Target, a STAS/SEC14 domain-containing protein from Chloroflexota: MTVTLTPTSLPYVYRMNWDANPDENDVRLAFIQIEERLNNSQKPVDIIVDITSNPRFPMRTTINGAARVNQHSMMGDWVVIGGNRAAQLIARSMNLFGKNNIYWYQTETEAFNHFEQNRKADGIR

Starting antibody Fv: VH: QVQLVQSGAEVKKPGASVKVSCKASGYISTDDPSVWVRQAPGQGLEWMGDLDPGLGKTFYSENFKGRVTMTRDTSTSTVYMELSSLRSEDTAVYYCARKVKSRKPSFHWGQGTLVTVSS VL: DIQMTQSPSSLSASVGDRVTITCQASQDVYNVLSWYQQKPGKAPKLLIYYANYLADGVPSRFSGSGSGQDYTLTISSLQPEDFATYYCLQNSSDPATFGQGTKLEIK

A model of the two together, with the target as the first chain:
Amino acid sequence: MTVTLTPTSLPYVYRMNWDANPDENDVRLAFIQIEERLNNSQKPVDIIVDITSNPRFPMRTTINGAARVNQHSMMGDWVVIGGNRAAQLIARSMNLFGKNNIYWYQTETEAFNHFEQNRKADGIR
Amino acid sequence: QVQLVQSGAEVKKPGASVKVSCKASGYISTDDPSVWVRQAPGQGLEWMGDLDPGLGKTFYSENFKGRVTMTRDTSTSTVYMELSSLRSEDTAVYYCARKVKSRKPSFHWGQGTLVTVSS
Amino acid sequence: DIQMTQSPSSLSASVGDRVTITCQASQDVYNVLSWYQQKPGKAPKLLIYYANYLADGVPSRFSGSGSGQDYTLTISSLQPEDFATYYCLQNSSDPATFGQGTKLEIK
């Protein structure tokens, strides 16, 4: 699979791993897998988006999948590691037109600090 | 309710700068994007740029790149747009808008600030 | 920059008419397109986002359609409060760009 969803050490936090040349069907399937997690969750689900591979996105599939999933009531934050211009434009449009829940960091340590701060503010942890 | 109040109208000479403020009352997250749009008299809307703190990015229209700076002061819930090297064609109403977290897109708009550039 | 071309530039119509306004992009904008209404002296109001989703508080007589480079705003039965200028906006690429506007006037 060129786009995969894996658990992390934090409950309700999953890692979305992108290869450099993602297959359009694998992108669609990855968003379906995220939606399945959301449907089965009673708490917000957060996603670490690992694009350190600098992927070439199938733009329509990526935008449509992300926009659909992001409307789910259990969708928490997207935290992006890595980057390219296409990802920045997708994130910008989703924050302006969607939940405003996409954050960008340089390192995985910063990403986990983001979730720890949210958990303290929510009083859930 | 979120209310956005912009600074008052300004009259400037060509070559000067203007800094328009947009202060929020009520809840706006420090991570919320802000947008600046202008409209010259009798003309259409023009997107100047947007600032997204969560992405750590500012996105300027090329028409204004080099002359516009968008900043924020989180302690006062205020965003700013500064336009330098003013020209007569910069005469316009300048609007701020601020995005609030919601399930559907919702921009809160300021009342507009008229900037007149005349020699 | 992505060029957004609206048609028509102005339009006269009567209350009760069906009105369509089109917006053509110079390249694919991936349905990242919104429609705004603006009345004189007021800030713009969002009507439609992601090409066909209705914004909160917007009457159901407004609808959006289209994909790729071609998008349409439809008002199914024009009301007196709908006389305004309408703008499309793409936000798929930097910078975001407005169409030039369509002024809708009472006939």
């Amino acid at each position: 699979m060129t786009v995969t969803l894996t658990p992390t050490s934090l409950p309700y936090v999953y890692r979305m791993n992108w290869d450099a040349n993602p297959d359009e069907n694998d992108v669609r399937l990855a968003f379906i897998q995220i939606e399945e997690r959301l449907n089965n969750s009673q708490k917000p689900v957060d996603i670490i988006v690992d694009i350190t591979s600098n992927p070439r996105f199938p733009m329509r599939t990526t935008i449509n999948g992300a926009a659909r999933v992001n409307q789910h009531s259990m969708m928490g934050d997207w935290v992006v590691i890595g980057g390219n211009r296409a990802a920045q434009l997708i994130a910008r449009s989703m924050n302006l037109f969607g939940k405003n829940n996409i954050y960008w960091y340089q390192t995985e340590t910063e990403a986990f600090n983001h979730f720890e701060q949210n958990r303290k503010a929510d009083g859930i942890r | 309710q979120v209310q956005l109040v912009q600074s008052g109208a300004e009259v400037k000479k060509p070559g000067a700068s203007v800094k328009v403020s947009c202060k929020a009352s009520g809840y706006i997250s420090t991570d919320d994007p802000s947008v600046w749009v202008r409209q010259a008299p009798g003309q259409g809307l023009e997107w100047m740029g947007d600032l997204d703190p969560g992405l750590g990015k500012t996105f300027y229209s090329e028409n204004f790149k080099g002359r516009v700076t968008m900043t924020r002061d989180t302690s006062t819930s205020t965003v700013y747009m500064e336009l330098s090297s003013l020209r007569s064609e910069d005469t316009a109403v300048y609007y701020c808008a601020r995005k609030v977290k919601s399930r559907k897109p919702s921009f809160h708009w300021g009342q507009g600030t008229l900037v007149t550039v005349s020699s | 920059d992505i060029q957004m071309t609206q048609s028509p530039s102005s339009l006269s119509a009567s209350v009760g008419d069906r009105v369509t306004i089109t917006c053509q992009a110079s390249q694919d904008v991936y349905n990242v397109l919104s429609w705004y209404q603006q009345k004189p002296g007021k800030a713009p109001k969002l009507l439609i986002y992601y090409a066909n989703y209705l914004a909160d508080g917007v009457p159901s007589r407004f609808s959006g359609s289209g994909s790729g480079q071609d998008y349409t705003l439809t008002i199914s039965s024009l009301q007196p409060e709908d006389f305004a200028t309408y703008y499309c906006l793409q936000n798929s690429s930097d910078p975001a760009t407005f169409g030039q506007g369509t002024k809708l006037e009472i006939k």

The site spans helical residues from Met59 to Gln71 and from Arg85 to Phe97, a loop from Gly98 to Asn101, and a strand from Ile102 to Trp104. Target residues have no prefix. Antibody residues carry H: (heavy) or L: (light) and are numbered sequentially along each chain.

All structures and outcomes here come from computer prediction, not from an assay. Each step mutates the parent, the best design so far, which is replaced only when a variant improves on it.

Problem: L:Asp28 in CDR-L1 forms a salt bridge with Arg60. Is L:Asp28Arg a predicted gain, loss or wash?

Solution: A wash. The arginine finds no steady partner, so this salt bridge appears dispensable.

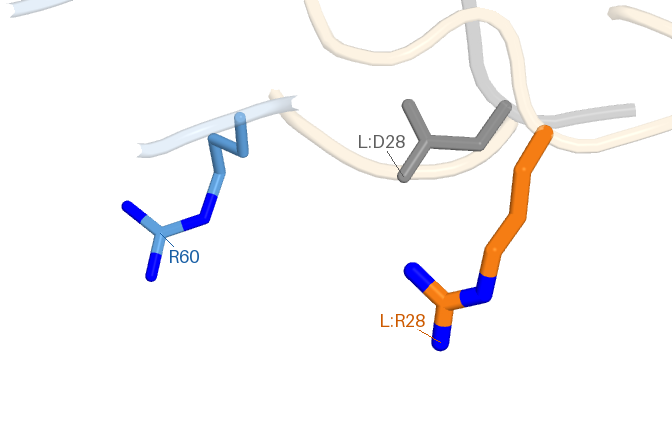
L:Asp28Arg near Arg60, with the old side chain gray, the new one orange and the target blue. These views use one predicted model apiece and draw its polar contacts as dashes; some don't hold up in repeat predictions, and the text doesn't count them.

Problem: L:Tyr50 in CDR-L2 rests against Ala67 and Phe97. Can L:Tyr50Ser be expected to benefit binding?

Solution: No, it is predicted to be detrimental. Serine only grazes Ala67 and is probably too small to cover this nonpolar patch.

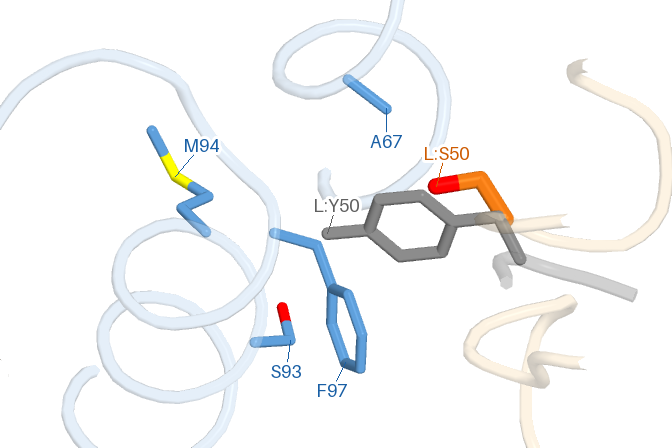
L:Tyr50Ser with Ala67, Ser93, Met94 and Phe97.

Problem: L:Asn31 in CDR-L1 just reaches Arg60. After L:Asn31Asp, does predicted binding go down?

Solution: No, it goes up, and this variant becomes the parent. Aspartate forms a salt bridge with Arg60. The likely benefit is a complementary charge added with almost no change in shape.

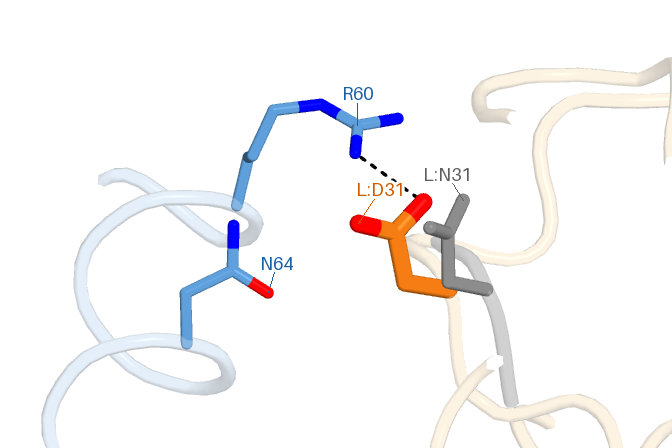
L:Asn31Asp with Arg60 and Asn64.

Problem: In CDR-L1, L:Tyr30 lies against Met59, Arg60 and Ile63, while L:Leu33 has no steady target contact. True or false: L:Tyr30Asn + L:Leu33Met and the parent are predicted to bind about equally?

Solution: True. Asparagine only brushes those residues, and methionine makes no lasting contact. The ring's packing seems to matter little, at least in this pairing.

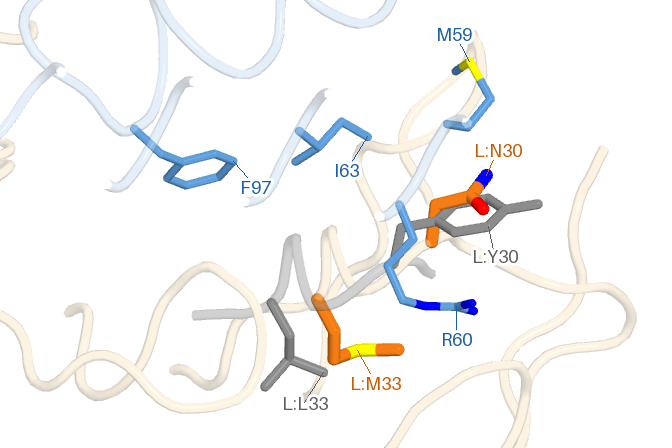
L:Tyr30Asn + L:Leu33Met with Met59, Arg60, Ile63 and Phe97.

Problem: L:Asp31 pairs with Arg60, and L:Tyr50 covers Ala67 and Phe97. What is the call on L:Asp31Leu + L:Tyr50Gly: keep, cut or indifferent?

Solution: Cut; predicted binding worsens sharply. The antibody cannot be placed with confidence, so its contacts are unknown. Losing both the charge and the ring plausibly explains this, though their shares cannot be separated.

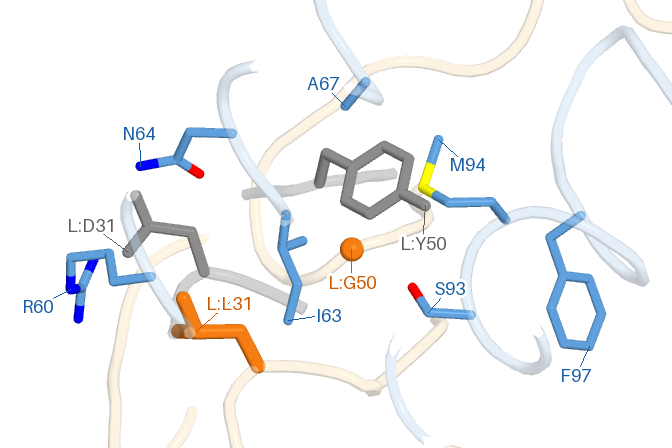
L:Asp31Leu + L:Tyr50Gly with target residues including Arg60, Ala67 and Phe97.

Problem: H:Phe59 in CDR-H2 leans on Arg92. Is H:Phe59Tyr a predicted gain, loss or wash?

Solution: A wash. Tyrosine keeps the contact with Arg92, and its hydroxyl apparently adds little.

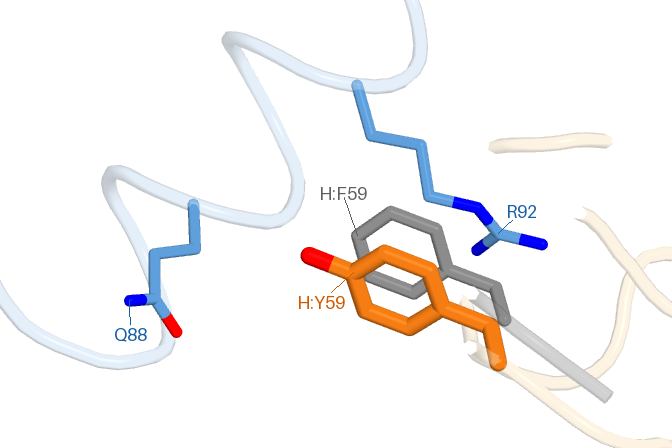
H:Phe59Tyr with Gln88 and Arg92.

Problem: H:Gly54 in CDR-H2 shares a backbone hydrogen bond with Trp104. Can H:Gly54Gln be regarded as beneficial?

Solution: Yes, predicted binding improves, and the mutation is carried forward. Glutamine keeps that bond, hydrogen-bonds to Asn100 and the Ile102 backbone, and lies against Tyr103. These contacts may help, or the benefit may come simply from replacing a flexible glycine.

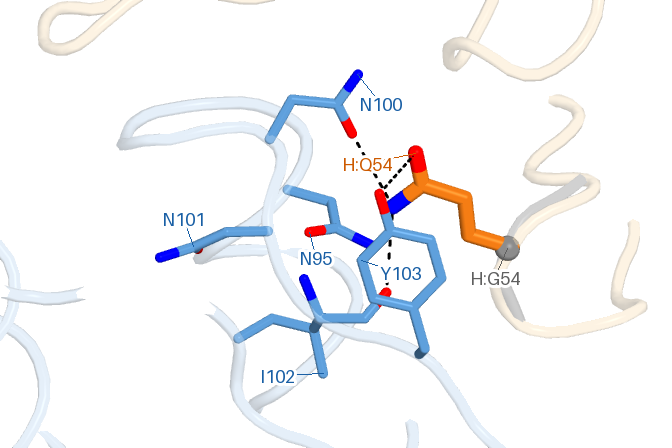
H:Gly54Gln with Asn95, Asn100, Asn101, Ile102 and Tyr103.

Problem: H:Gln54 engages Asn100 and Ile102 through Trp104, while H:Arg103 in CDR-H3 skims Ser73 and Lys99. True or false: H:Gln54Ala + H:Arg103Asp roughly matches the parent in predicted binding?

Solution: True, so the parent stays. Alanine loses the hydrogen bonds but sits against Asn101 and Tyr103, and aspartate grazes Lys99. Glutamine's polar contacts may therefore be optional, although the second mutation or new contacts nearby, such as H:Asp31 with Tyr103, could be compensating.

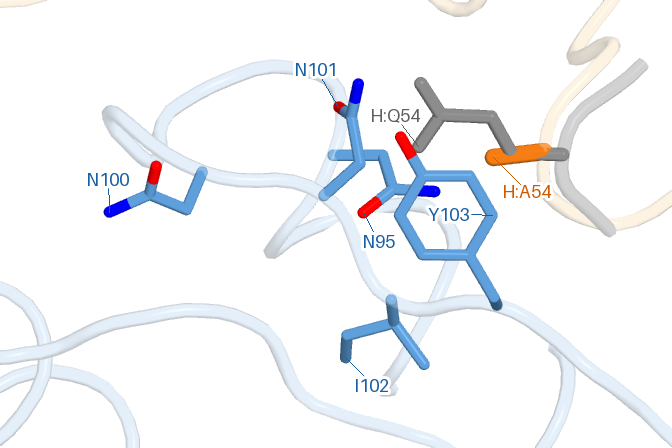
H:Gln54Ala with Asn95, Asn100, Asn101, Ile102 and Tyr103.

Problem: L:Asp94 in CDR-L3 forms a salt bridge with Arg85. After L:Asp94Asn, does predicted binding go down?

Solution: No, it stays level. Asparagine makes only glancing contact with Arg85, Leu89 and Arg92. In this parent, a neutral side chain of similar size seems sufficient.

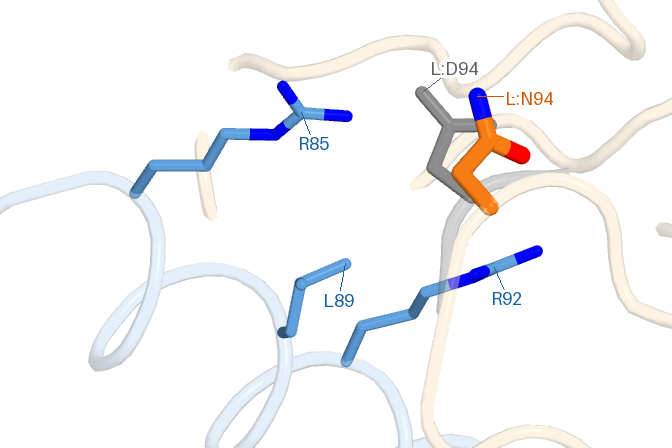
L:Asp94Asn with Arg85, Leu89 and Arg92.

Problem: L:Ser34 in CDR-L1 touches Phe97. Keep, cut or indifferent on L:Ser34Glu?

Solution: Cut; modelled binding worsens. Glutamate still touches Phe97, but L:Tyr50 no longer does, and heavy-chain hydrogen bonds from H:Asp32 to Asn100 and H:Gln54 to Ile102 disappear. A longer, charged side chain probably fits poorly beside the nonpolar ring.

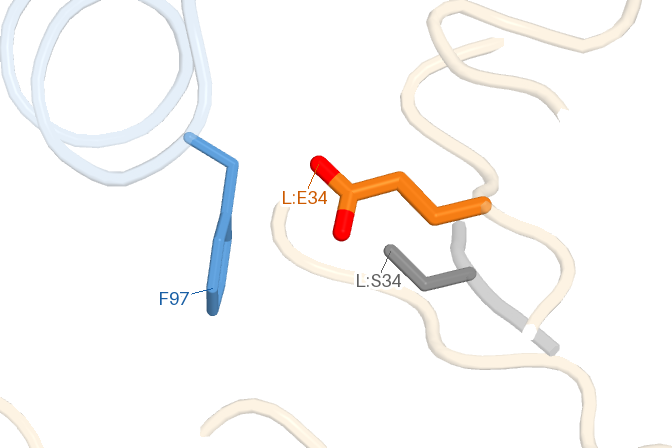
L:Ser34Glu with Phe97.

Problem: H:Asp50 in CDR-H2 forms a salt bridge with Arg92, and L:Val32 in CDR-L1 contacts Ile63. Is H:Asp50Ser + L:Val32Ile a predicted gain, loss or wash?

Solution: A loss. Serine scarcely reaches Arg92, isoleucine contacts Ile63 and Ser93, and L:Tyr50 comes off Phe97. The missing salt bridge is a plausible cause, but so is crowding by isoleucine.

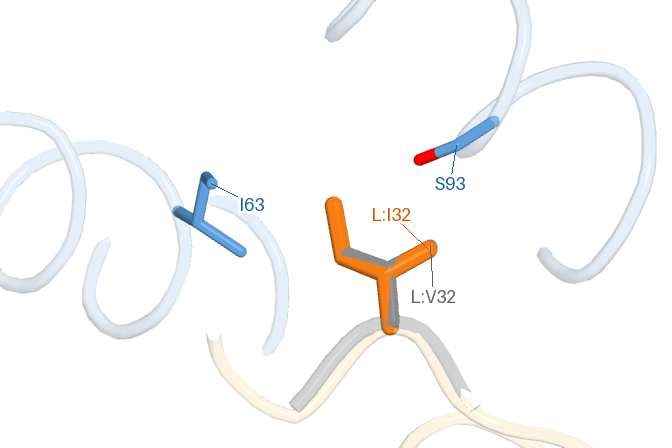
L:Val32Ile with Ile63 and Ser93.

Problem: L:Ala96 in CDR-L3 lightly touches Arg92. Can L:Ala96Asn be expected to benefit binding?

Solution: No, it is predicted to be inconsequential. Asparagine gains a hydrogen bond to Arg92, which perhaps only repays the cost of taking its amide out of water.

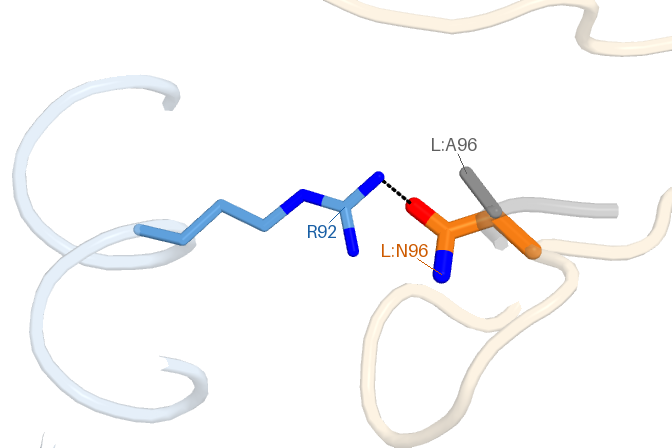
L:Ala96Asn with Arg92.

Problem: H:Lys99 in CDR-H3 lies along Leu96 and Asn100 and hydrogen-bonds to the Gly98 backbone, while L:Asp28 pairs with Arg60. After H:Lys99Ile + L:Asp28Ser, does predicted binding go down?

Solution: Yes, steeply. Isoleucine retains only Leu96, serine has no steady partner, and framework H:Trp47 loses Leu96. Since L:Asp28 was replaceable earlier, suspicion falls on losing the lysine, whose amine suits backbone carbonyls at a helix end. No step tests that mutation alone, however.

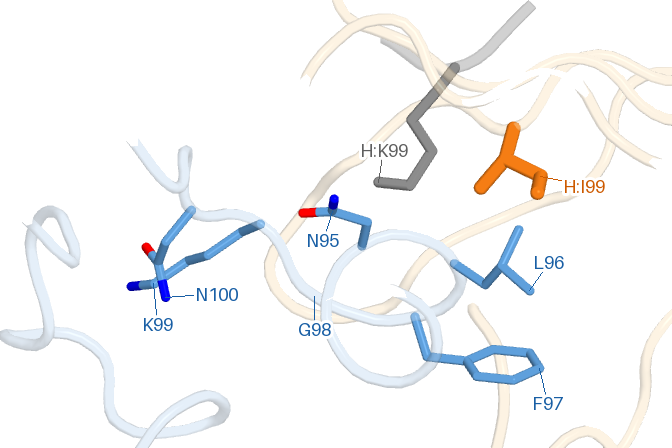
H:Lys99Ile with target residues Asn95 through Asn100.

Problem: H:Phe107 in CDR-H3 contacts Leu96 and Phe97, while L:Asn91 in CDR-L3 hydrogen-bonds to Arg92 and touches Phe97. True or false: H:Phe107Tyr + L:Asn91Leu and the parent are predicted to bind about equally?

Solution: False; the variant is predicted to bind better and becomes the parent. Tyrosine hydrogen-bonds to the Leu96 backbone, and leucine nestles among Arg92, Ser93, Leu96 and Phe97. H:Lys99 also gains a bond to the Asn95 backbone. Fuller nonpolar packing and better bonding at the helix end may both contribute, and neither mutation can be credited alone.

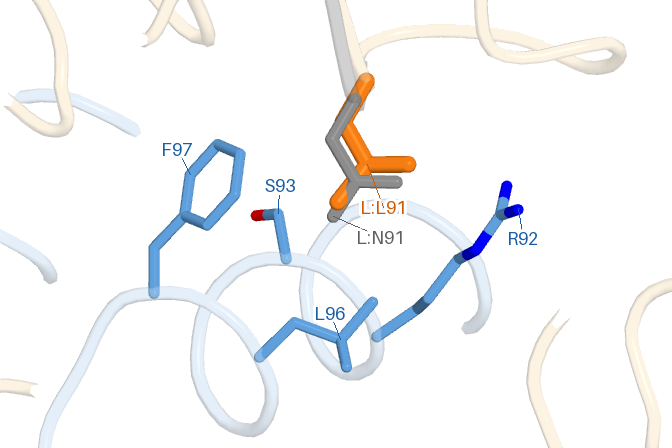
L:Asn91Leu with Arg92, Ser93, Leu96 and Phe97.

Problem: L:Asp94 now forms salt bridges with both Arg85 and Arg92. Keep, cut or indifferent on L:Asp94Ser?

Solution: Cut; predicted binding worsens greatly. Serine only grazes Arg92, H:Gln54 loses its backbone bond with Trp104, and L:Tyr50 leaves Met94. Asparagine was tolerated here, so lost charge alone is an incomplete explanation. Serine may be too short, or this parent may depend more on the aspartate now that L:Asn91 is no longer there to bond with Arg92.

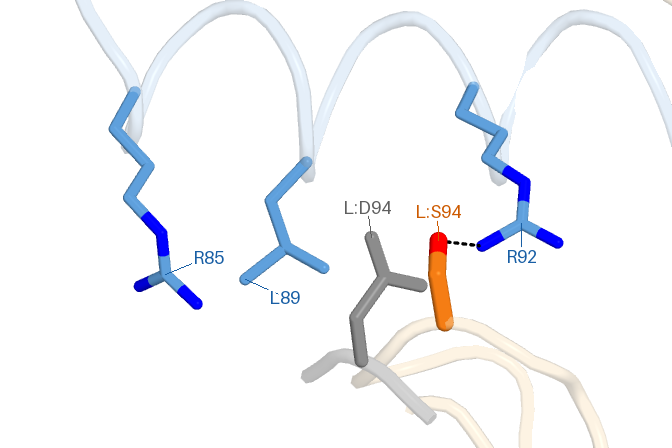
L:Asp94Ser with Arg85, Leu89 and Arg92.

The best design overall carries L:Asn31Asp + H:Gly54Gln + H:Phe107Tyr + L:Asn91Leu. It is predicted to bind far better than the starting antibody, and its interface is modelled with confidence.

Final sequence: VH: QVQLVQSGAEVKKPGASVKVSCKASGYISTDDPSVWVRQAPGQGLEWMGDLDPQLGKTFYSENFKGRVTMTRDTSTSTVYMELSSLRSEDTAVYYCARKVKSRKPSYHWGQGTLVTVSS VL: DIQMTQSPSSLSASVGDRVTITCQASQDVYDVLSWYQQKPGKAPKLLIYYANYLADGVPSRFSGSGSGQDYTLTISSLQPEDFATYYCLQLSSDPATFGQGTKLEIK

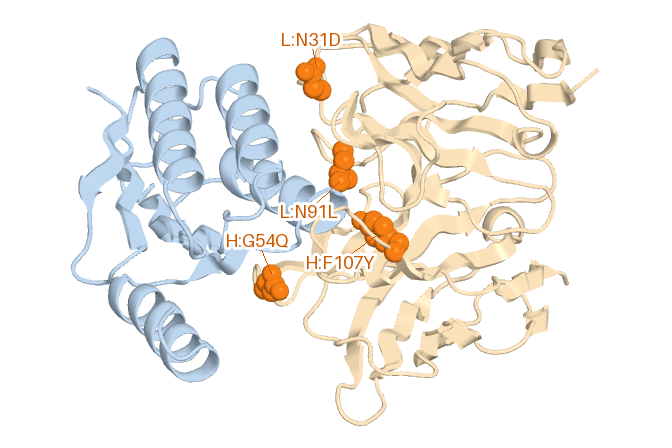
The final complex, with the target pale blue, the antibody pale orange and the mutated side chains as orange spheres.

The predictions favor a binder that surrounds Leu96 and Phe97 with aromatic and nonpolar groups while hydrogen-bonding to the nearby backbone. That means tyrosine at L:50, a small neutral residue at L:34, leucine at L:91 together with tyrosine at H:107, and probably lysine at H:99.

They also favor aspartates facing the target's arginines: L:31 for Arg60, L:94 for Arg85 and Arg92, and probably H:50 for Arg92. Beside the strand, H:54 does better as glutamine than as glycine, and alanine may serve too.

The changes they disfavor are shrinking L:Tyr50, putting glutamate at L:34 and trimming L:Asp94 to serine. L:28, L:30, L:96 and H:59 tolerate the substitutions tried, so a contact gained or lost does not by itself mean a change in predicted binding.